# Refining a nanobody against a Flavobacteriaceae thioredoxin family protein

A phenylalanine on a strand is the only aromatic residue in this binding site, among helices and loops rich in leucine, glutamate and arginine. The target is a thioredoxin family protein from Flavobacteriaceae, and the binder is a nanobody. Every structure here, and every gain, loss or tie, is computed rather than measured.

Target sequence: METKLTGEIMIDSALNRSLDYEAYKALVDELLLQGRSTGKVQSEAMNHYSMLNQRRMRRLDKTFKLGEDDLDRLSSLSVPMTMLVISEGWCGDAAHALPVLNKIAQASDQLKLRIVFRDEEERLMDRFLTKGARSIPKVILLDRENQVMGEWGPRPSVATAMVDKEKLLKGVLSPDFKKDLQLWYNKDKGVNIKNDILDLLSLEQVGN

Starting nanobody: EVQLVESGGGLVQAGGSLRLSCVASGIGSNMLFVAWYRQPPGNERDWVATIYLDDKMYADSVKGRFTVSRDNAKNTLYLQMNSLEPEDTATYYCWDFIRKIWGQGTLVTVSS

Folding the sequences together gives this model.
């Protein structure tokens, strides 16, 4: 009981400190114009990744489309839900996910997309670890009363398997592997992310 | 609707100080993602400082001289400007990233 109430207060606080997608992009863009990234630690590497991610998000905003079957699934949603996403501007996986999540949220009046920053919401991040790590993006699915209905992230299943295999074989993610992962995302065009999220949303409808 | 109104501009001699205010009005006026910009005469609008939740960021040209702060009870963003230089002469604007609105601006003139 007490842990559940503390979790509700933390999620409500995070939502009050959250951005919609357009505001998130505007903040990231403004920081980049001044040579900065999101996050508490500033570095040339973070700036570089943030610049690459800005271009990735713009491309997906223009090119990613929901199909008619996707729209039919989204039109059947009858329960209000919020996708609360933990992200940072330097995160490549987030740059591929957020445009897709935004298109999904825009396609249904029942869905909201809210974005918070990992380094600004550390207590929230620590409640939604992936194998003990502060991995982002993390999608937290909330009902009307801001209760957690599910989570997703940081990566769709195919990309997760690629990362797990590379870590098993080599112990680290090399620059060459990170390039290969980005090429996979470019080829997949957000489809694996979309399918995972639509499946998550459908399950929560039934379980209601 | 939300409006932003800047005040506190004026004429000041080099080395002097001014404090600018930006008051937000309207329902839900939490100033969580807000910034100061300035537009020098005949130039483009330049970023000055940002409050990004609990973090503060400053343009290199104003670090150590300017301090941004927020009073949530008054829905007010402040810019404390110390050690002013003639190059600080500009119209200063506040910006709200969530609501995507600008204030009307307040003119600061720093004389040598």
């Amino acid at each position: 009981m007490e842990t559940k109430l503390t979790g509700e207060i933390m999620i409500d606080s995070a939502l009050n400190r959250s951005l919609d997608y357009e505001a998130y992009k505007a903040l990231v863009d403004e920081l980049l114009l001044q040579g900065r990234s999101t996050g508490k630690v500033q570095s040339e590497a973070m700036n570089h990744y943030s610049m690459l991610n800005q271009r990735r998000m713009r491309r997906l905003d223009k090119t990613f489309k929901l199909g008619e079957d996707d729209l039919d699934r989204l039109s059947s949603l009858s329960v209000p839900m919020t996708m609360l996403v933990i992200s940072e501007g330097w995160c490549g996986d987030a740059a591929h996910a957020l445009p897709v999540l935004n298109k999904i949220a825009q396609a249904s009046d029942q869905l909201k997309l809210r974005i918070v920053f990992r380094d600004e919401e550390e207590r929230l991040m620590d409640r939604f670890l992936t194998k003990g790590a502060r991995s982002i993006p993390k999608v937290i699915l909330l009902d009307r009363e801001n209760q957690v209905m599910g989570e997703w992230g940081p990566r769709p299943s195919v990309a997760t398997a690629m990362v797990d295999k590379e870590k098993l074989l080599k112990g680290v993610l090399s620059p060459d592997f990170k390039k290969d992962l980005q090429l996979w995302y470019n080829k997949d065009k957000g489809v694996n992310i979309k399918n995972d999220i639509l499946d998550l949303l459908s399950l929560e409808q039934v379980g209601n | 609707e939300v409006q932003l109104v800047e005040s506190g501009g004026g004429l000041v001699q080099a080395g002097g100080s001014l404090r600018l205010s930006c008051v937000a009005s309207g329902i839900g006026s939490n100033m969580l993602f807000v910034a100061w910009y300035r537009q020098p005469p005949g130039n483009e609008r330049d970023w000055v400082a940002t409050i990004y939740l609990d973090d503060k960021m400053y343009a290199d040209s104003v670090k150590g001289r300017f301090t941004v702060s927020r009073d949530n009870a008054k829905n007010t963003l402040y810019l404390q400007m110390n050690s002013l230089e003639p190059e600080d002469t500009a119209t200063y604007y506040c910006w709200d990233f969530i609501r995507k609105i600008w204030g009307q601006g307040t003119l600061v003139t720093v004389s040598s």

Residues are numbered sequentially along each chain, not by an antibody scheme. Each candidate is built on the best design so far, the current lead, and compared with it. The starting nanobody has no reliably modelled position on the target.

## The three CDR loops

Adding Y52L+D55E+Y58F to the nanobody should make binding weaker. These CDR2 substitutions remove one aromatic ring, lengthen an acid and strip the hydroxyl from another ring. Neither design docks convincingly, so contacts cannot explain the difference.

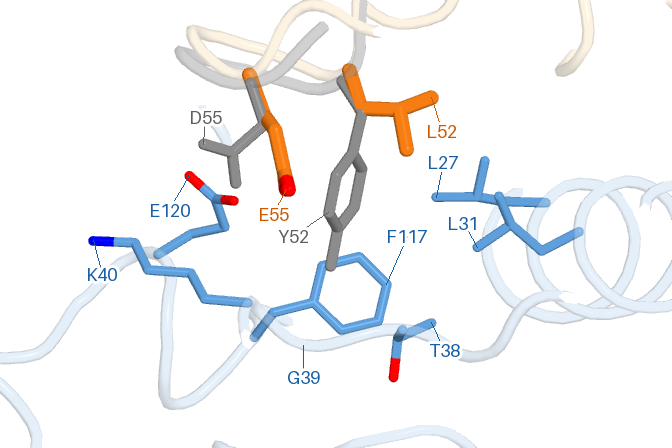
Y52L and D55E, with old side chains gray, new ones orange and target residues, including Leu27, Phe117 and Glu120, blue. Only one of the repeated predictions is pictured each time, with dashes for its possible hydrogen bonds; only those that persist from model to model count as bonds in the text.

F33I+L53E gives a worse predicted binder. CDR1 trades a flat ring for a branched side chain, and CDR2 gains a negative charge. The placement stays uncertain, leaving no basis for blaming either change.

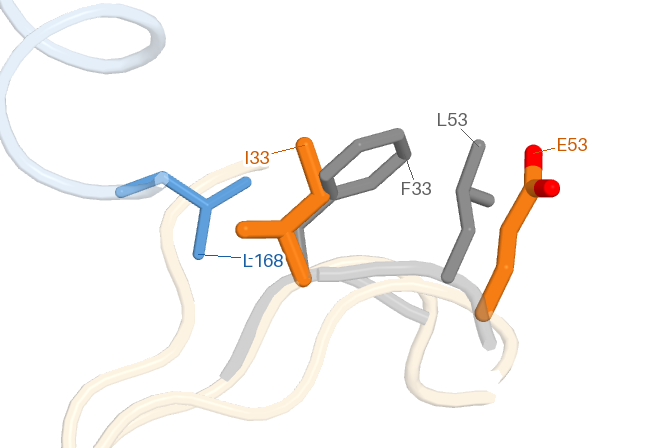
F33I and L53E with target Leu168, the old binder laid onto the new pose.

For L32W+F33V+F97W, predicted affinity falls. Two bulky tryptophans enter CDR1 and CDR3 while position 33 shrinks, and the binder still has no dependable contacts to interpret.

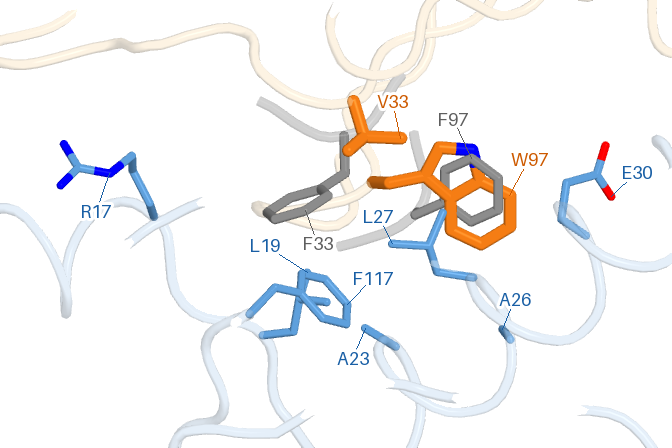
F97W and F33V with target residues including Leu19, Ala26 and Leu27.

With D54Y, the modelled association is weaker than in the current lead. Replacing this CDR2 acid with an aromatic ring brings no settled binding mode, and the cause of the decline is unclear.

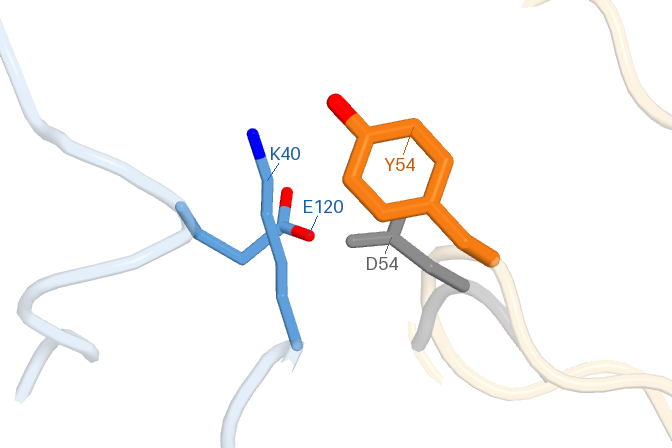
D54Y with target Lys40 and Glu120, the old binder laid onto the new pose.

F33L+Y52F is expected to make the binder less sticky toward the target. Both are conservative substitutions, removing a ring in CDR1 and a hydroxyl in CDR2, but the docking remains too uncertain to interpret. The starting sequence is still the current lead.

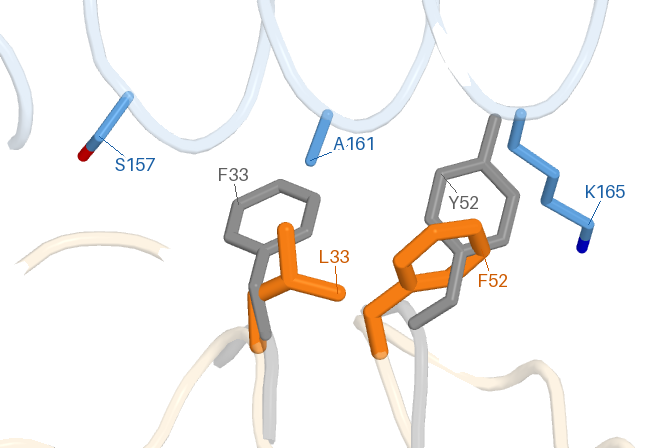
Y52F and F33L with target Ser157, Ala161 and Lys165, the old binder laid onto the new pose.

Adding D55T should make binding much tighter. The nanobody now takes a well-defined position, although Thr55 in CDR2 only grazes target Leu31 and Arg36. Such light contact does not account for the gain. Removing a negative charge may help CDR2 settle into a site that includes target Glu120. This candidate becomes the current lead.

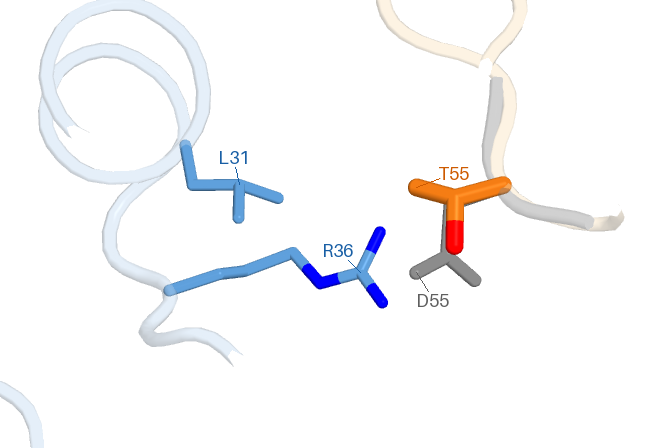
D55T with target Leu31 and Arg36, the old binder laid onto the new pose.

## The helix face and its borders

F33L+F97G gives a far worse predicted binder. In the current lead, binder Phe33 rests against target Leu19, Ala23, Ala26 and Leu27, while Phe97 in CDR3 covers Ala26. With both rings gone, the defined binding mode disappears. Small alanines leave room for broad side chains to lie against a helix, so lost nonpolar coverage is a likely cause, though the two substitutions cannot be separated.

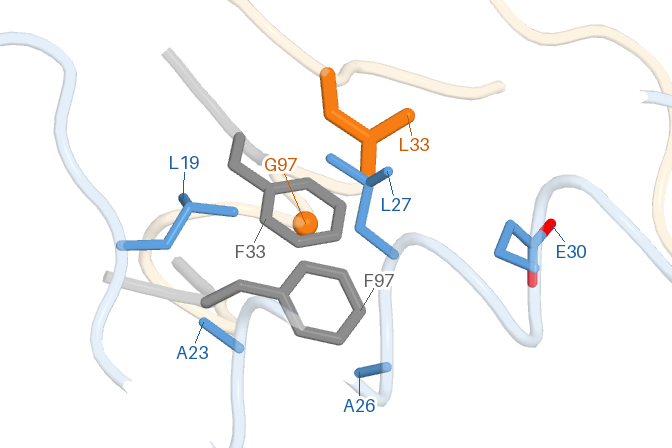
F33L and F97G with target Leu19, Ala23, Ala26, Leu27 and Glu30.

For D54N, predicted affinity stays about level. Neither the acid nor the similarly sized amide keeps in contact with the target, which fits the lack of effect. The current lead is unchanged.

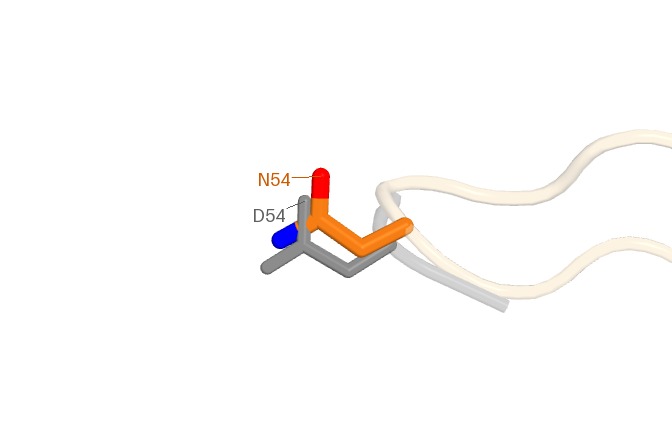
D54N, with no target residue close enough to be drawn.

With L53V+D54N+I98R, the modelled association is stronger. In CDR2, Val53 retains the leucine's contact with target Glu120 and adds Arg17, while the Asn54 backbone hydrogen bonds to Glu120. In CDR3, Arg98 keeps the isoleucine's packing against target Leu19 and reaches the Asn16 backbone with a hydrogen bond, despite the nearby positive charge of target Arg114.

The whole binder also shifts. Its Phe33 leaves target Ala23 for Arg17 and Phe117, and framework Tyr37 replaces Thr50 as the hydrogen-bond partner of target Glu30. D54N alone was neutral, so the gain probably needs at least one of the other substitutions. All three pass into the new current lead.

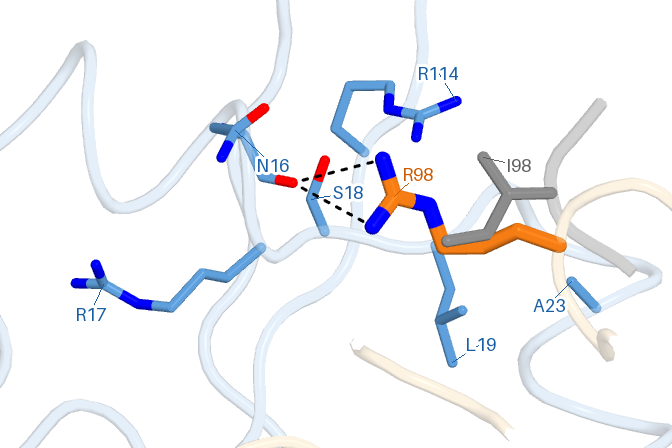
I98R with target residues including Asn16, Leu19 and Arg114.

## The loop from target Asn16 to Leu19

V34M+R98A is expected to make the binder much less sticky. Position 34 in CDR1 makes no lasting target contact with either side chain. Ala98 loses the arginine's hydrogen bond to target Asn16 and only brushes Leu19 and Ala23. Elsewhere, target Arg36 loses its packing with binder Trp47 and its salt bridge with Asp60. Shortening residue 98 is the likelier cause, but it is not tested alone.

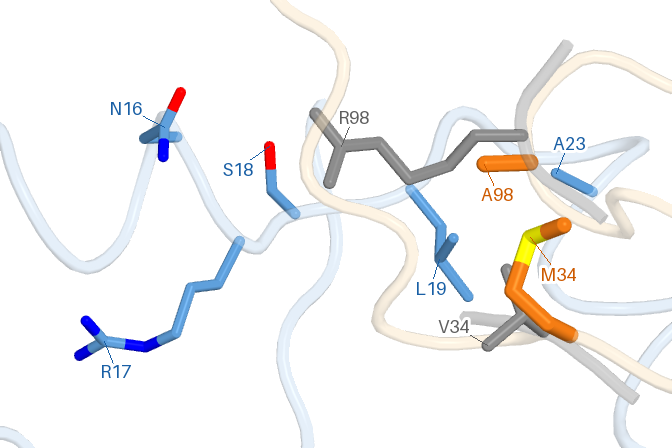
R98A and V34M with target Asn16, Arg17, Ser18, Leu19 and Ala23.

Adding L32Y+F33H+M57L should leave binding about the same. Tyr32 lies against target Arg17, as the leucine did. His33 keeps Leu19 and hydrogen bonds to the Arg17 backbone, but gives up Leu27 and Phe117. In CDR2, Leu57 holds target Leu31 but loses Arg36, which also parts from binder Trp47 and Asp60. Gains and losses may cancel, and the candidate is not carried forward.

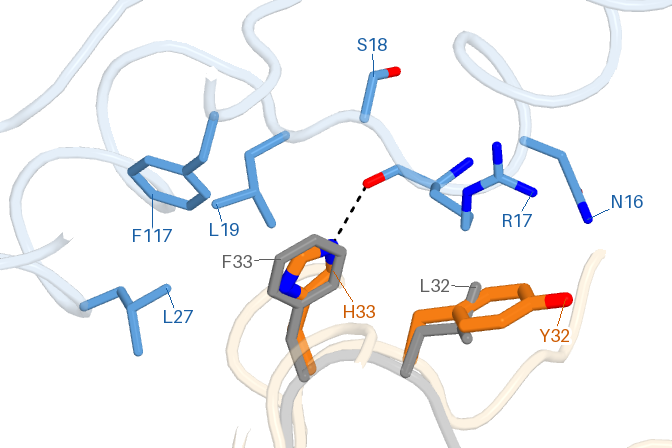
F33H and L32Y with target residues including Arg17, Leu19, Leu27 and Phe117.

## Around target Phe117 and Arg17

Y52N gives a far worse predicted binder. Tyr52 in CDR2 nestles among target Leu27, Leu31, Thr38, Phe117 and Glu120, and hydrogen bonds to the Gly39 backbone. With asparagine, the complex no longer has a trustworthy arrangement. A short amide probably can neither fill this largely nonpolar space nor reach across it.

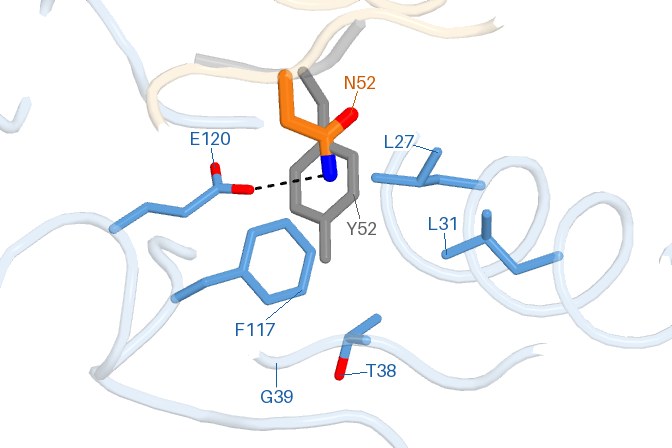
Y52N with target Leu27, Leu31, Thr38, Gly39, Phe117 and Glu120.

For L32I, predicted affinity falls. Leu32 sits against target Arg17, whereas isoleucine, which branches closer to the backbone, hardly reaches it. The binder shifts, moving Phe33 from target Arg17 and Phe117 toward Ala23 and Ala26, and Thr50 takes back the Glu30 hydrogen bond from Tyr37. This partly reverses the earlier shift, suggesting that position 32 helps set the binder's orientation.

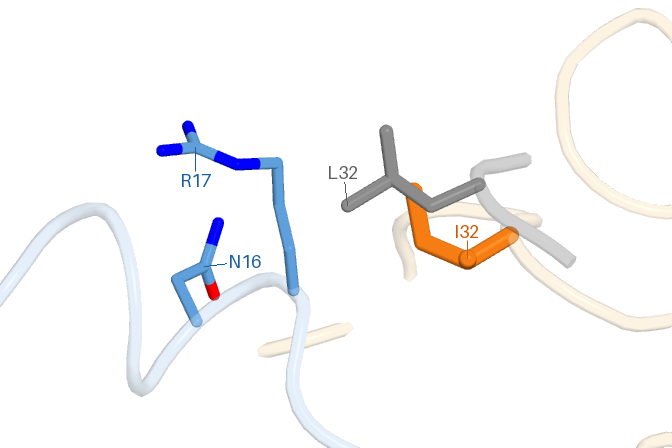
L32I with target Asn16 and Arg17.

With L32Y+V34M, the modelled association is stronger than in the current lead. Tyr32 extends the leucine's contact with target Arg17 to include Asn16; a flat, partly polar ring suits such neighbours. Met34, like the valine, has no steady partner on the target. In CDR3, Arg98 gains a hydrogen bond to the target's Ser18 backbone, and Lys100 comes to rest against Glu22.

The contacts point toward Tyr32, although an indirect contribution from Met34 is possible. Both substitutions appeared earlier in combinations that brought no gain, so a substitution is hard to judge apart from its companions. This candidate becomes the current lead.

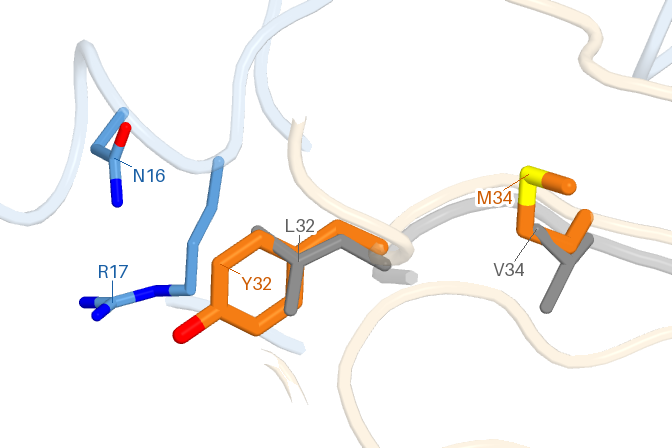
L32Y and V34M with target Asn16 and Arg17.

## CDR2 and its neighbours near target Glu120

Y52W is expected to make the binder less sticky. Tryptophan keeps the tyrosine's packing with target Leu27, Leu31, Phe117 and Glu120 and adds Thr38, but loses the Gly39 hydrogen bond. Binder residues 53 to 55 gain hydrogen bonds to Glu120, while Phe33, Tyr37 and Trp47 lose packing against target Arg17, Glu30 and Arg36, respectively. The larger ring seems to fill the space at the expense of the surrounding fit.

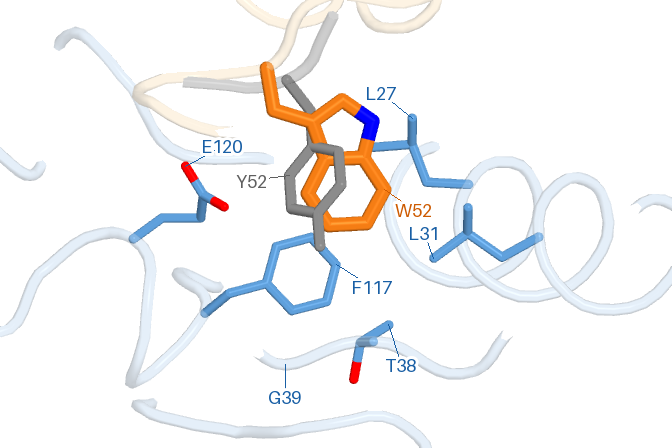
Y52W with target Leu27, Leu31, Thr38, Gly39, Phe117 and Glu120.

Adding V53Y should make binding much weaker. Tyrosine retains the valine's contacts with target Arg17 and Glu120 and also reaches Phe117. However, two hydrogen bonds vanish: one from the binder's Asn54 backbone to target Glu120, and one from binder Arg98 to the target's Ser18 backbone. Leucine and valine are both accommodated here, so the ring may be too bulky to let those partners meet.

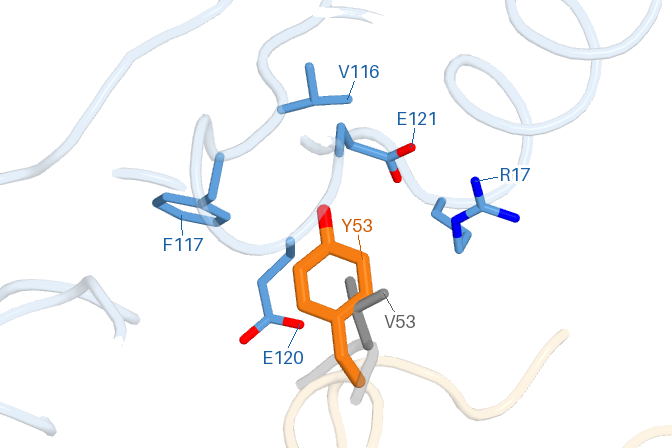
V53Y with target Arg17, Val116, Phe117, Glu120 and Glu121.

Y32D+Y52K gives a far worse predicted binder. Tyr32 had covered target Asn16 and Arg17, while Tyr52 had filled the space by Leu27, Leu31 and Phe117 and bonded to Gly39. With charged replacements, no reliable placement remains. Pairing with target Arg17 and Glu120 might look attractive, but lost ring packing and the cost of burying charge probably outweigh it. The share due to each substitution is unknown.

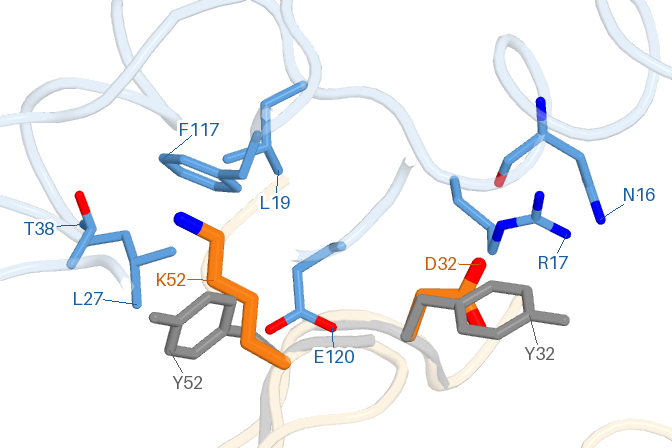
Y52K and Y32D with target residues including Arg17, Leu27, Phe117 and Glu120, the variant laid onto the earlier design's pose.

## What this target wants from a binder

The best design carries L32Y+V34M+L53V+D54N+D55T+I98R. It is predicted to bind far better than the start, with a confidently modelled interface.

Final nanobody: EVQLVESGGGLVQAGGSLRLSCVASGIGSNMYFMAWYRQPPGNERDWVATIYVNTKMYADSVKGRFTVSRDNAKNTLYLQMNSLEPEDTATYYCWDFRRKIWGQGTLVTVSS

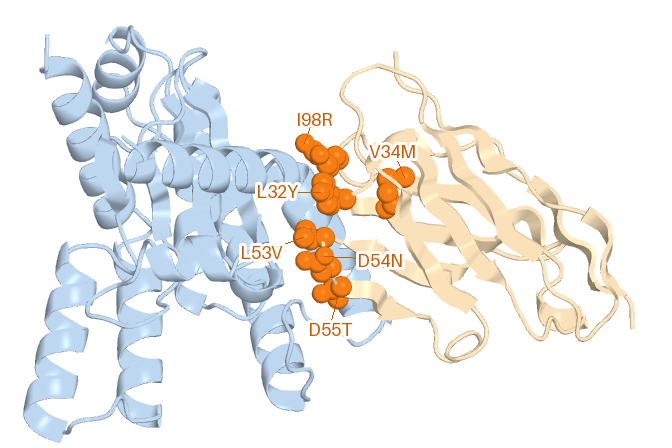
The whole final complex, with the target pale blue, the binder pale orange and side chains that differ from the start as orange spheres.

The predictions favor an aromatic core. Binder Tyr52 has the clearest support, combining packing among target Leu27, Leu31 and Phe117 with a hydrogen bond to Gly39. Phe33 covers target Leu19, Leu27 and Phe117, and Phe97 lies along the helix at Ala26, Leu27 and Glu30, though neither position is tested alone.

Along the target's Asn16 loop, the models favor a tyrosine at binder position 32 and a long hydrogen-bond donor, arginine, at 98. Near target Glu120, they favor a compact nonpolar residue at 53 and threonine rather than aspartate at 55, with the backbone of residue 54 free to hydrogen bond. Around the rim, binder Tyr37 bonds to target Glu30, Lys100 pairs with Asp20, and Trp47, Met57, Tyr58 and Asp60 gather around Arg36.

The predictions argue against replacing Tyr52, placing a bulky ring at 53 or isoleucine at 32, removing the rings at 33 and 97 together, and exchanging both tyrosines at 32 and 52 for charges. Extra local contact appears worthwhile only when the surrounding packing and hydrogen bonds survive.